Designing a minibinder against a YCII-related domain

The target is a YCII-related domain-containing protein from Ktedonobacteria.

Target sequence: MFDIPENMIVYYLRLLKRGPNWTPEETPELEQLQSAHLAYGQKLRAEGKLIINGPLIDNGYLRGCGIFRTASLEEAQALSDADPAVQAGRLVSEVHPWMTFKGIFPD

Starting binder: SLSPEQRRNLRLMYAIAQRELARLEAAGGLPEDQTTIEINRVLIAIAGSLLSDDPAERSRFNADFKN

Predicted structure:
């Protein structure tokens, strides 16, 4: 698609999946990583870069998601890759352009 | 809280995502469709949460609609 229809906008949907260092155990180190991961999401939301995020509860390889409001796919991917959980290899991040209706989220 | 327009748009997103998921699963859930299947499942989960009458379900995702 070369043009975006006037009534549409592009957001960037993040999928977080189990990474190569993912484990089912709970340890103090993994609790600290989880806290850093959650804090990072809160920071991105406060900066207006991440509109919504959260876990998927089905205990599968798809662990979480987010919707980025960024100027480009490259910006969204870079922000997602900087997540402490992604940097540690516990999660892997995929980011996809997603075209939807204007007004679905507040400006 | 959601405006009437936001609620309408989320219901539309939900319906479209459900239709696409059903179409792709009826086609066999092919390996090349798995990413699109995952995307639509996520959209269903987000829209379903935001539209729910259950306060606990509405809070399942962290949402900041400003900025």
């Amino acid at each position: 698609m070369f043009d975006i229809p006037e009534n549409m906008i592009v957001y960037y949907l993040r999928l977080l999946k189990r990474g190569p260092n993912w484990t089912p155990e709970e340890t103090p180190e993994l609790e600290q990583l989880q806290s850093a991961h959650l804090a990072y999401g809160q920071k991105l939301r406060a900066e207006g870069k991440l509109i919504i995020n959260g876990p998927l509860i089905d205990n599968g390889y798809l662990r979480g998601c987010g919707i980025f409001r960024t100027a480009s796919l490259e910006e969204a991917q870079a922000l997602s890759d900087a997540d402490p959980a992604v940097q540690a290899g516990r999660l892997v991040s995929e980011v996809h352009p997603w075209m939807t209706f204007k007004g679905i989220f507040p400006d | 809280s959601l405006s009437p327009e936001q609620r309408r748009n989320l219901r539309l997103m939900y319906a479209i995502a459900q239709r696409e998921l059903a179409r792709l699963e009826a086609a066999g859930g092919l390996p090349e469709d798995q990413t699109t299947i995952e995307i639509n499942r996520v959209l269903i989960a987000i829209a379903g949460s935001l539209l729910s009458d259950d306060p606990a379900e509405r809070s399942r995702f962290n949402a900041d609609f400003k900025n």

Every structure and binding effect here is a model's prediction, not an experimental measurement.

1. Do Leu12→Arg, Asn62→Pro and Ala63→Phe undermine what the starting binder does well? Prediction: Yes, they weaken binding. Arg12 still meets target Phe101, and Phe63 reaches more hydrophobic surface than alanine. But the binder's loop loses its backbone hydrogen bond to target Asn53, plausibly because proline has no amide hydrogen to donate.

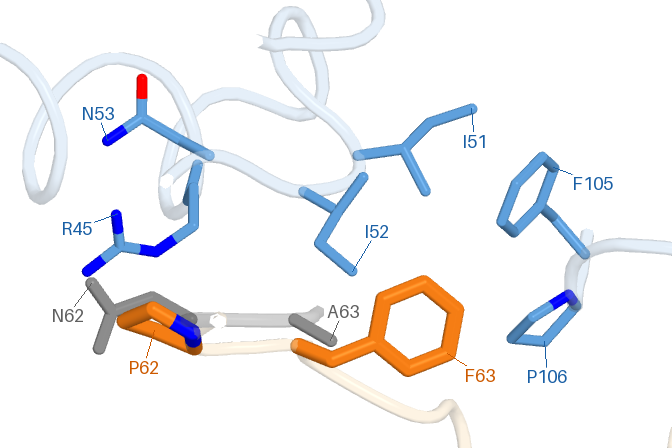
Asn62→Pro and Ala63→Phe near target Arg45, Ile52 and Asn53, with old side chains gray, new ones orange and target residues blue. Here and below, any dashes link polar atoms that lie close in one sampled model; some don't hold up in repeat predictions, and the text doesn't count them.

2. Is the Glu38→Met, Ile46→Tyr variant predicted to strengthen or weaken binding? Prediction: Weaken it greatly, leaving no reliable pose. In the binder's second helix, Glu38 forms a salt bridge with target Lys17, and Ile46 rests against target Ile52, Cys65 and Ile67. Methionine gives up the charge, and tyrosine may crowd that hydrophobic patch.

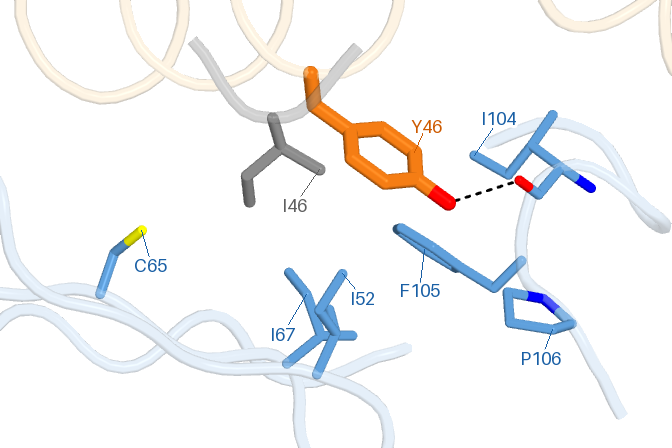
Ile46→Tyr with target Ile52, Cys65 and Ile67.

3. With Gln6→Arg and Asn62→Tyr, does the binder become less sticky? Prediction: No, stickier, and this becomes the incumbent. In the first helix, Gln6 only grazes the target, whereas the longer arginine hydrogen-bonds to the backbone of target Gly103 and Ile104 and lies against Ile104 and Pro106. Tyr62 keeps the backbone bond to target Asn53 and the contact with Arg45, while adding packing against Asn53. Either swap or both may be responsible.

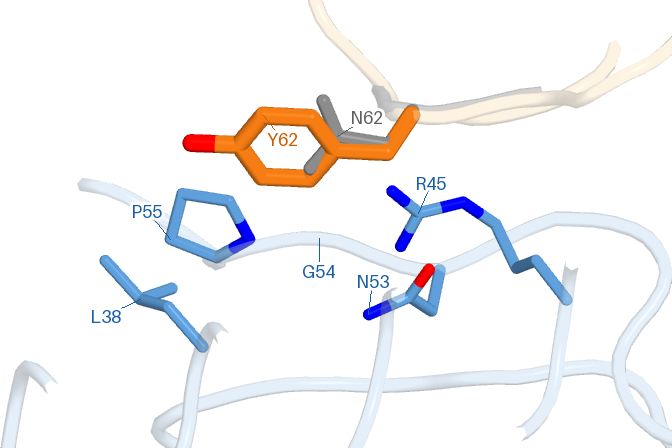
Asn62→Tyr with target Leu38, Arg45 and Asn53.

4. Are Leu12→Tyr, Tyr62→Gln and Ala63→Glu deleterious to binding? Prediction: Yes, severely. Gln62 hydrogen-bonds to target Arg45 but loses both the packing and the backbone bond at Asn53. Tyr12 leaves target Phe101, and Glu63 leaves target Ile52, a hydrophobic neighbor probably ill suited to a charge.

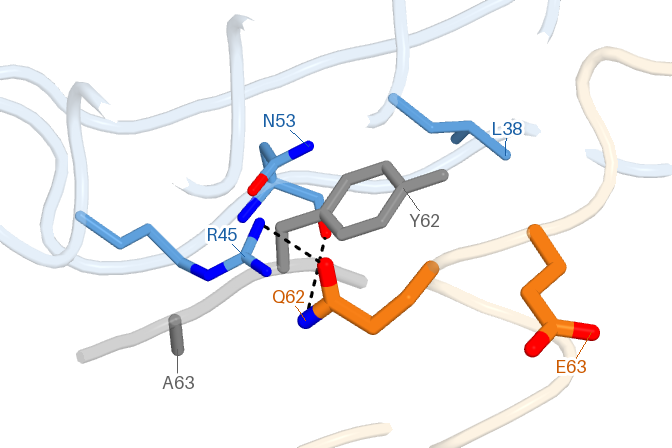
Tyr62→Gln and Ala63→Glu with target Leu38, Arg45 and Asn53, the old binder overlaid on the new pose.

5. Verdict on Leu10→Ile, Glu38→Phe and Phe65→Leu? Prediction: Highly detrimental, with no dependable placement. Leu10 hardly meets the target, so suspicion falls on the other swaps. Phe38 cannot pair with target Lys17, and leucine may cover target Ile51, Phe105 and Pro106 less well than the binder's Phe65 ring.

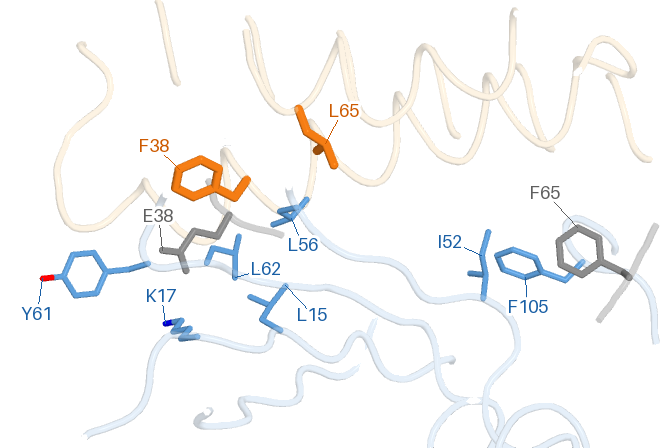
Glu38→Phe and Phe65→Leu with target Lys17, Leu62 and Phe105.

6. Do Val42→Ala and Asp64→Arg undermine the incumbent? Prediction: Yes, badly, and the binder shifts. Valine touches target Leu13 and Cys65; the shorter alanine reaches only Cys65. Asp64 forms a salt bridge with target Arg45, whereas Arg64 holds no stable contact, perhaps because like charges repel.

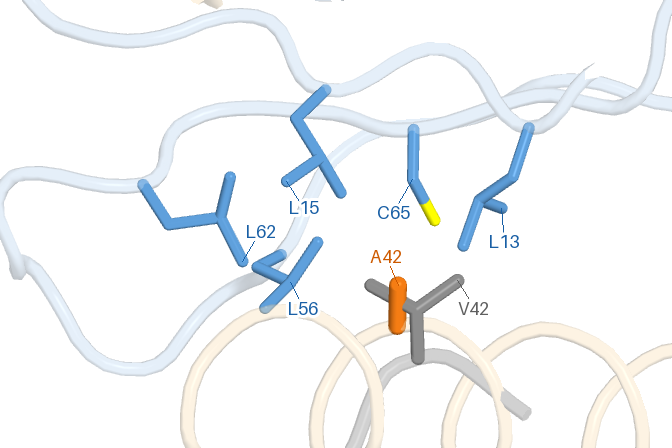
Val42→Ala with target Leu13, Leu15 and Cys65.

7. Should Leu10→Met, Leu50→Val and Phe61→Ser strengthen or weaken binding? Prediction: Weaken it sharply; no trustworthy pose emerges. Binder Phe61 spreads over target Ile52, Asn53, Gly54 and Cys65, a surface that small, polar serine probably cannot cover. Valine may also fall short of target Ile52, which Leu50 reaches.

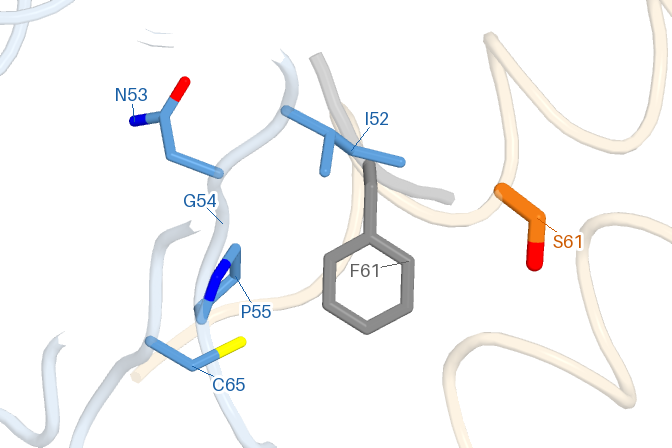
Phe61→Ser with target Ile52, Gly54 and Cys65, the variant overlaid on the earlier pose.

8. Does the Val42→Leu, Phe61→Met variant become less sticky? Prediction: Yes, much less, and its position is uncertain. Both incumbent residues touch target Cys65, and both replacements remain hydrophobic. Shape therefore seems to matter: leucine is bulkier than valine, and methionine lacks a flat ring.

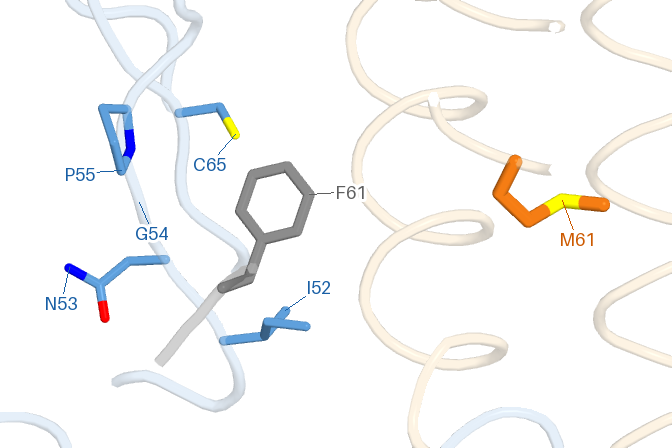
Phe61→Met with target Ile52, Gly54 and Cys65, the variant overlaid on the earlier pose.

9. Are Leu10→Thr and Leu43→Met deleterious? Prediction: Yes, strongly. Thr10, like leucine, only brushes target Ile104, while Met43 keeps target Trp98 and adds Leu13. The cost may lie elsewhere: binder Leu50 leaves target Ile52, and binder Tyr62 loses its backbone bond to target Asn53.

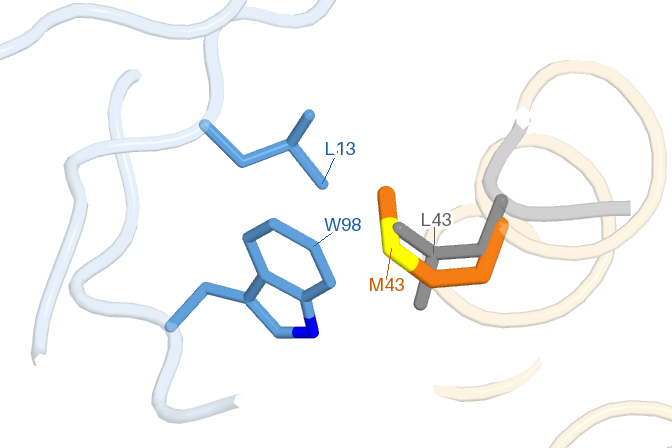
Leu43→Met with target Leu13 and Trp98.

10. Verdict on Arg8→Ala, Gln18→Glu and Ala63→Tyr? Prediction: Beneficial, and all three swaps carry forward. Binder positions 8 and 18 have no lasting target contact before or after, and Tyr63 meets target Ile52 just as alanine does. Binder Asn9 gains target Gly103 and binder Tyr62 gains target Gly54, while binder Asp64 loses its packing on target Arg45 but keeps the salt bridge. These small changes single out no one swap.

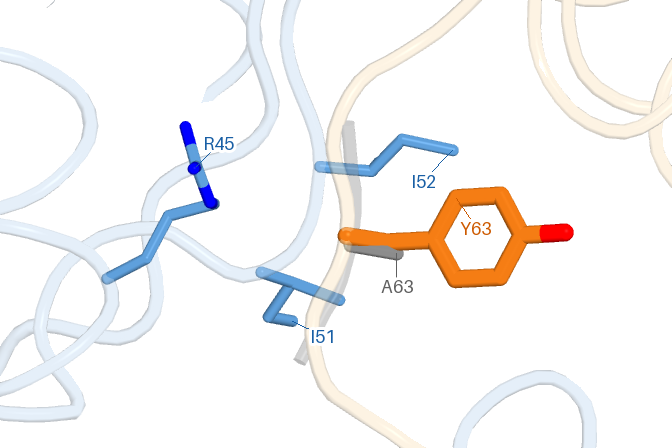
Ala63→Tyr with target Arg45, Ile51 and Ile52.

11. Do Tyr14→Arg and Ser49→Ala undermine the incumbent? Prediction: Yes, substantially. Neither position touches the target consistently in either design, so direct contacts offer no explanation. The effect may be indirect, since binder Arg6, Asn9 and Leu50 lose contact with target Ile104, Gly103 and Ile52, respectively.

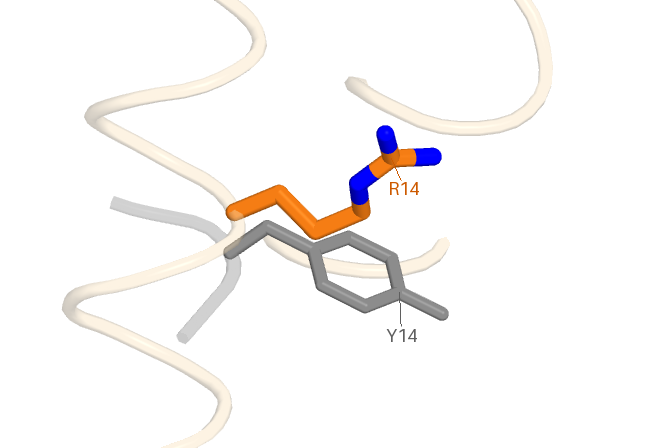
Tyr14→Arg, with no target residue near enough to draw.

12. Are Arg6→Lys, Leu10→His and Tyr63→Leu expected to strengthen or weaken binding? Prediction: Weaken it greatly, with no credible pose. Lysine keeps the charge but may not reproduce arginine's fit against target Ile104 and Pro106. Histidine brings polarity near target Ile104, and leucine replaces the ring beside target Ile52. Their effects cannot be separated.

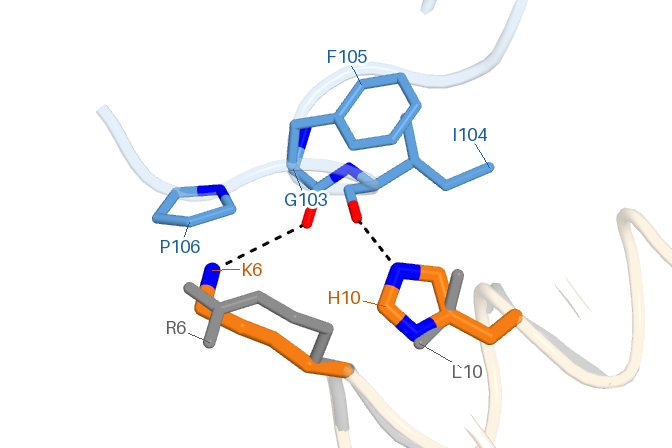
Arg6→Lys and Leu10→His with target Gly103, Ile104 and Pro106.

13. With Arg6→Leu and Glu38→Gln, is the binder less sticky? Prediction: Yes, far less. Leu6 keeps target Pro106 but trades Ile104 for Phe105. Gln38 touches target Leu15 instead of Leu62 and reduces the Lys17 salt bridge to a hydrogen bond. Charge may matter here, despite the target's acidic Glu94 nearby.

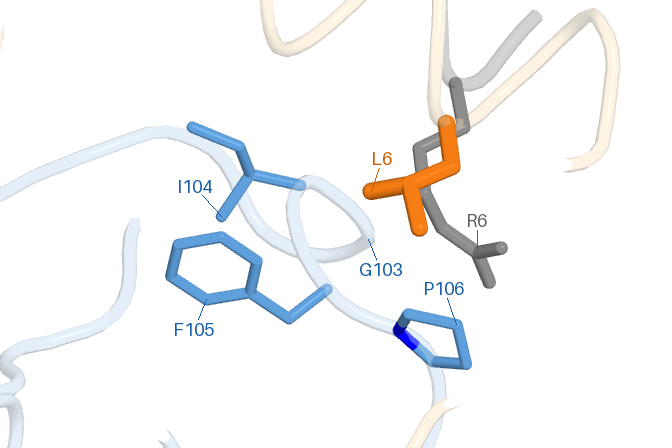
Arg6→Leu with target Ile104, Phe105 and Pro106.

14. Are Arg6→Gln and Asp64→Phe deleterious? Prediction: Yes, markedly. Restoring glutamine gives up the packing on target Ile104 and leaves only a glancing touch on Pro106. Phe64 forfeits the salt bridge to target Arg45 and finds no stable partner. Both losses plausibly contribute.

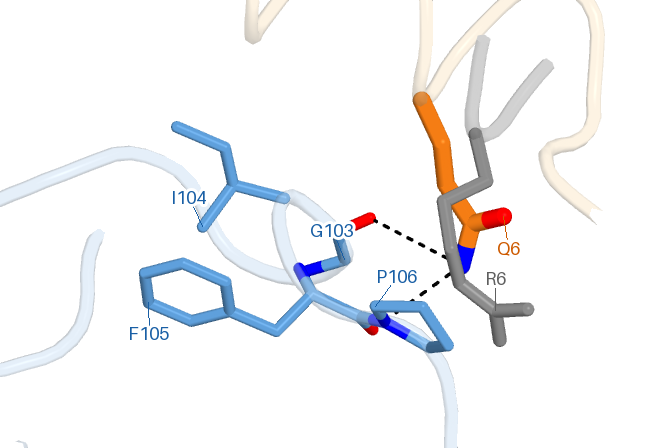
Arg6→Gln with target Ile104 and Pro106.

15. Verdict on Phe61→Tyr and Tyr62→Glu? Prediction: Very detrimental, with a shifted pose. Tyr61 loses target Leu56 and Cys65, perhaps because its hydroxyl suits that nonpolar spot poorly. Glu62 gives up tyrosine's contacts with target Leu38, Arg45 and Gly54 and its backbone bond to Asn53, which it now merely skims.

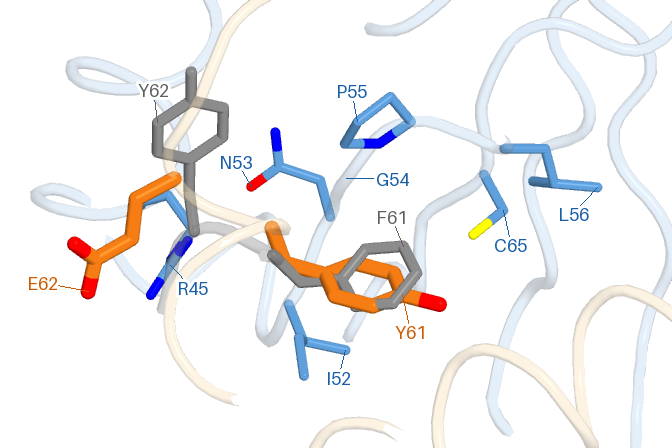
Phe61→Tyr and Tyr62→Glu with target Arg45, Asn53, Leu56 and Cys65.

16. Do Glu38→Gln, Leu50→Ala and Tyr63→Phe undermine the incumbent? Prediction: Yes, heavily, and the binder cannot be placed reliably. Glutamine again removes the charge facing target Lys17, and alanine probably cannot reach target Ile52. Phe63 removes only a hydroxyl, though that too could contribute.

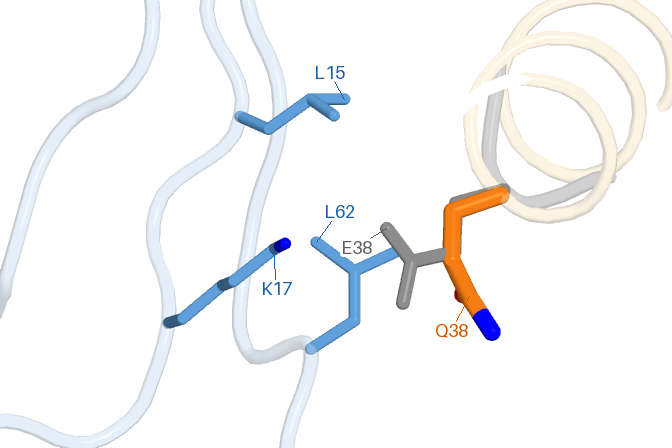
Glu38→Gln with target Leu15, Lys17 and Leu62.

17. Should Leu50→Met and Tyr62→Val strengthen or weaken binding? Prediction: Weaken it. Met50 keeps target Ile52 and adds Phe105, although binder Ile46 loses target Ile52. Val62 preserves the backbone bond to target Asn53 but packs only against Arg45, suggesting that tyrosine's broad ring matters beyond that bond.

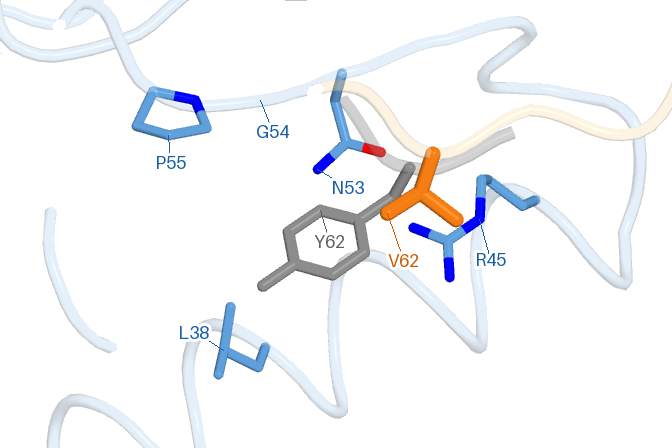
Tyr62→Val with target Leu38, Arg45, Asn53 and Gly54.

18. With Val42→Trp, Arg60→Ala and Asp64→Gln, does the binder become less sticky? Prediction: Yes, far less, with no convincing pose. Tryptophan probably overfills valine's place against target Leu13 and Cys65, and glutamine cannot form a salt bridge with target Arg45. Binder Arg60 has only faint contacts to lose, with target Pro55 and Ile57.

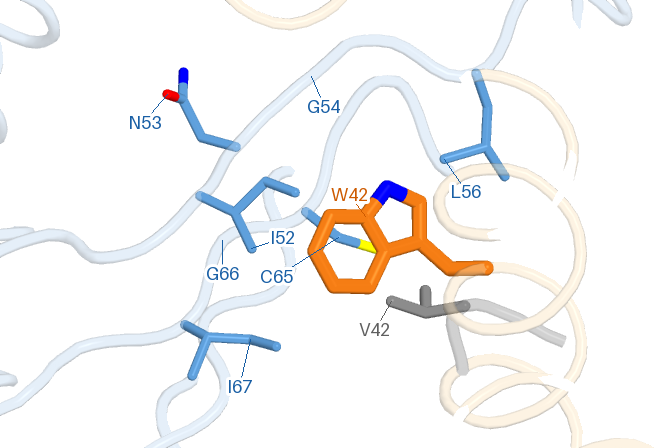
Val42→Trp with target Ile52, Leu56 and Cys65.

The best design is variant 10, carrying Gln6→Arg, Arg8→Ala, Gln18→Glu, Asn62→Tyr and Ala63→Tyr. It is predicted to bind far better than the start, with a confidently modelled interface.

Final binder: SLSPERRANLRLMYAIAERELARLEAAGGLPEDQTTIEINRVLIAIAGSLLSDDPAERSRFYYDFKN

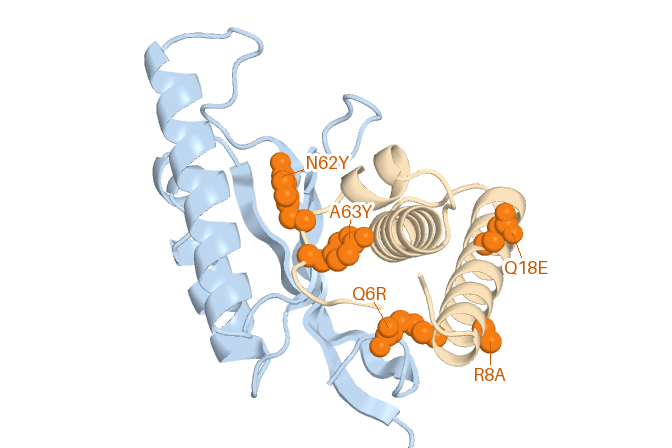
The final complex, target pale blue and binder pale orange, with side chains that differ from the start as orange spheres.

What does this target want? Every variant combines swaps, so individual preferences are inferences. The predictions favor a hydrophobic second helix, with binder Ile39, Val42, Leu43, Ile46 and Leu50 covering target Leu13, Ile52, Cys65, Ile67, His96 and Trp98. On the first helix, they favor a long arginine at 6, joining binder Asn9 and Met13 around target Ile104.

In the binder's loop, they favor aromatic rings: Phe61 against target Cys65, Tyr62 along target Asn53 with its backbone bond intact, Tyr63 beside target Ile52, and Phe65 against target Phe105 and Pro106. Two acidic binder residues complete the interface, Glu38 facing target Lys17 and Asp64 facing target Arg45.

The predictions argue against removing either acid, resizing binder Val42, or replacing the rings at binder positions 61 and 62, even when the variant gains contacts elsewhere.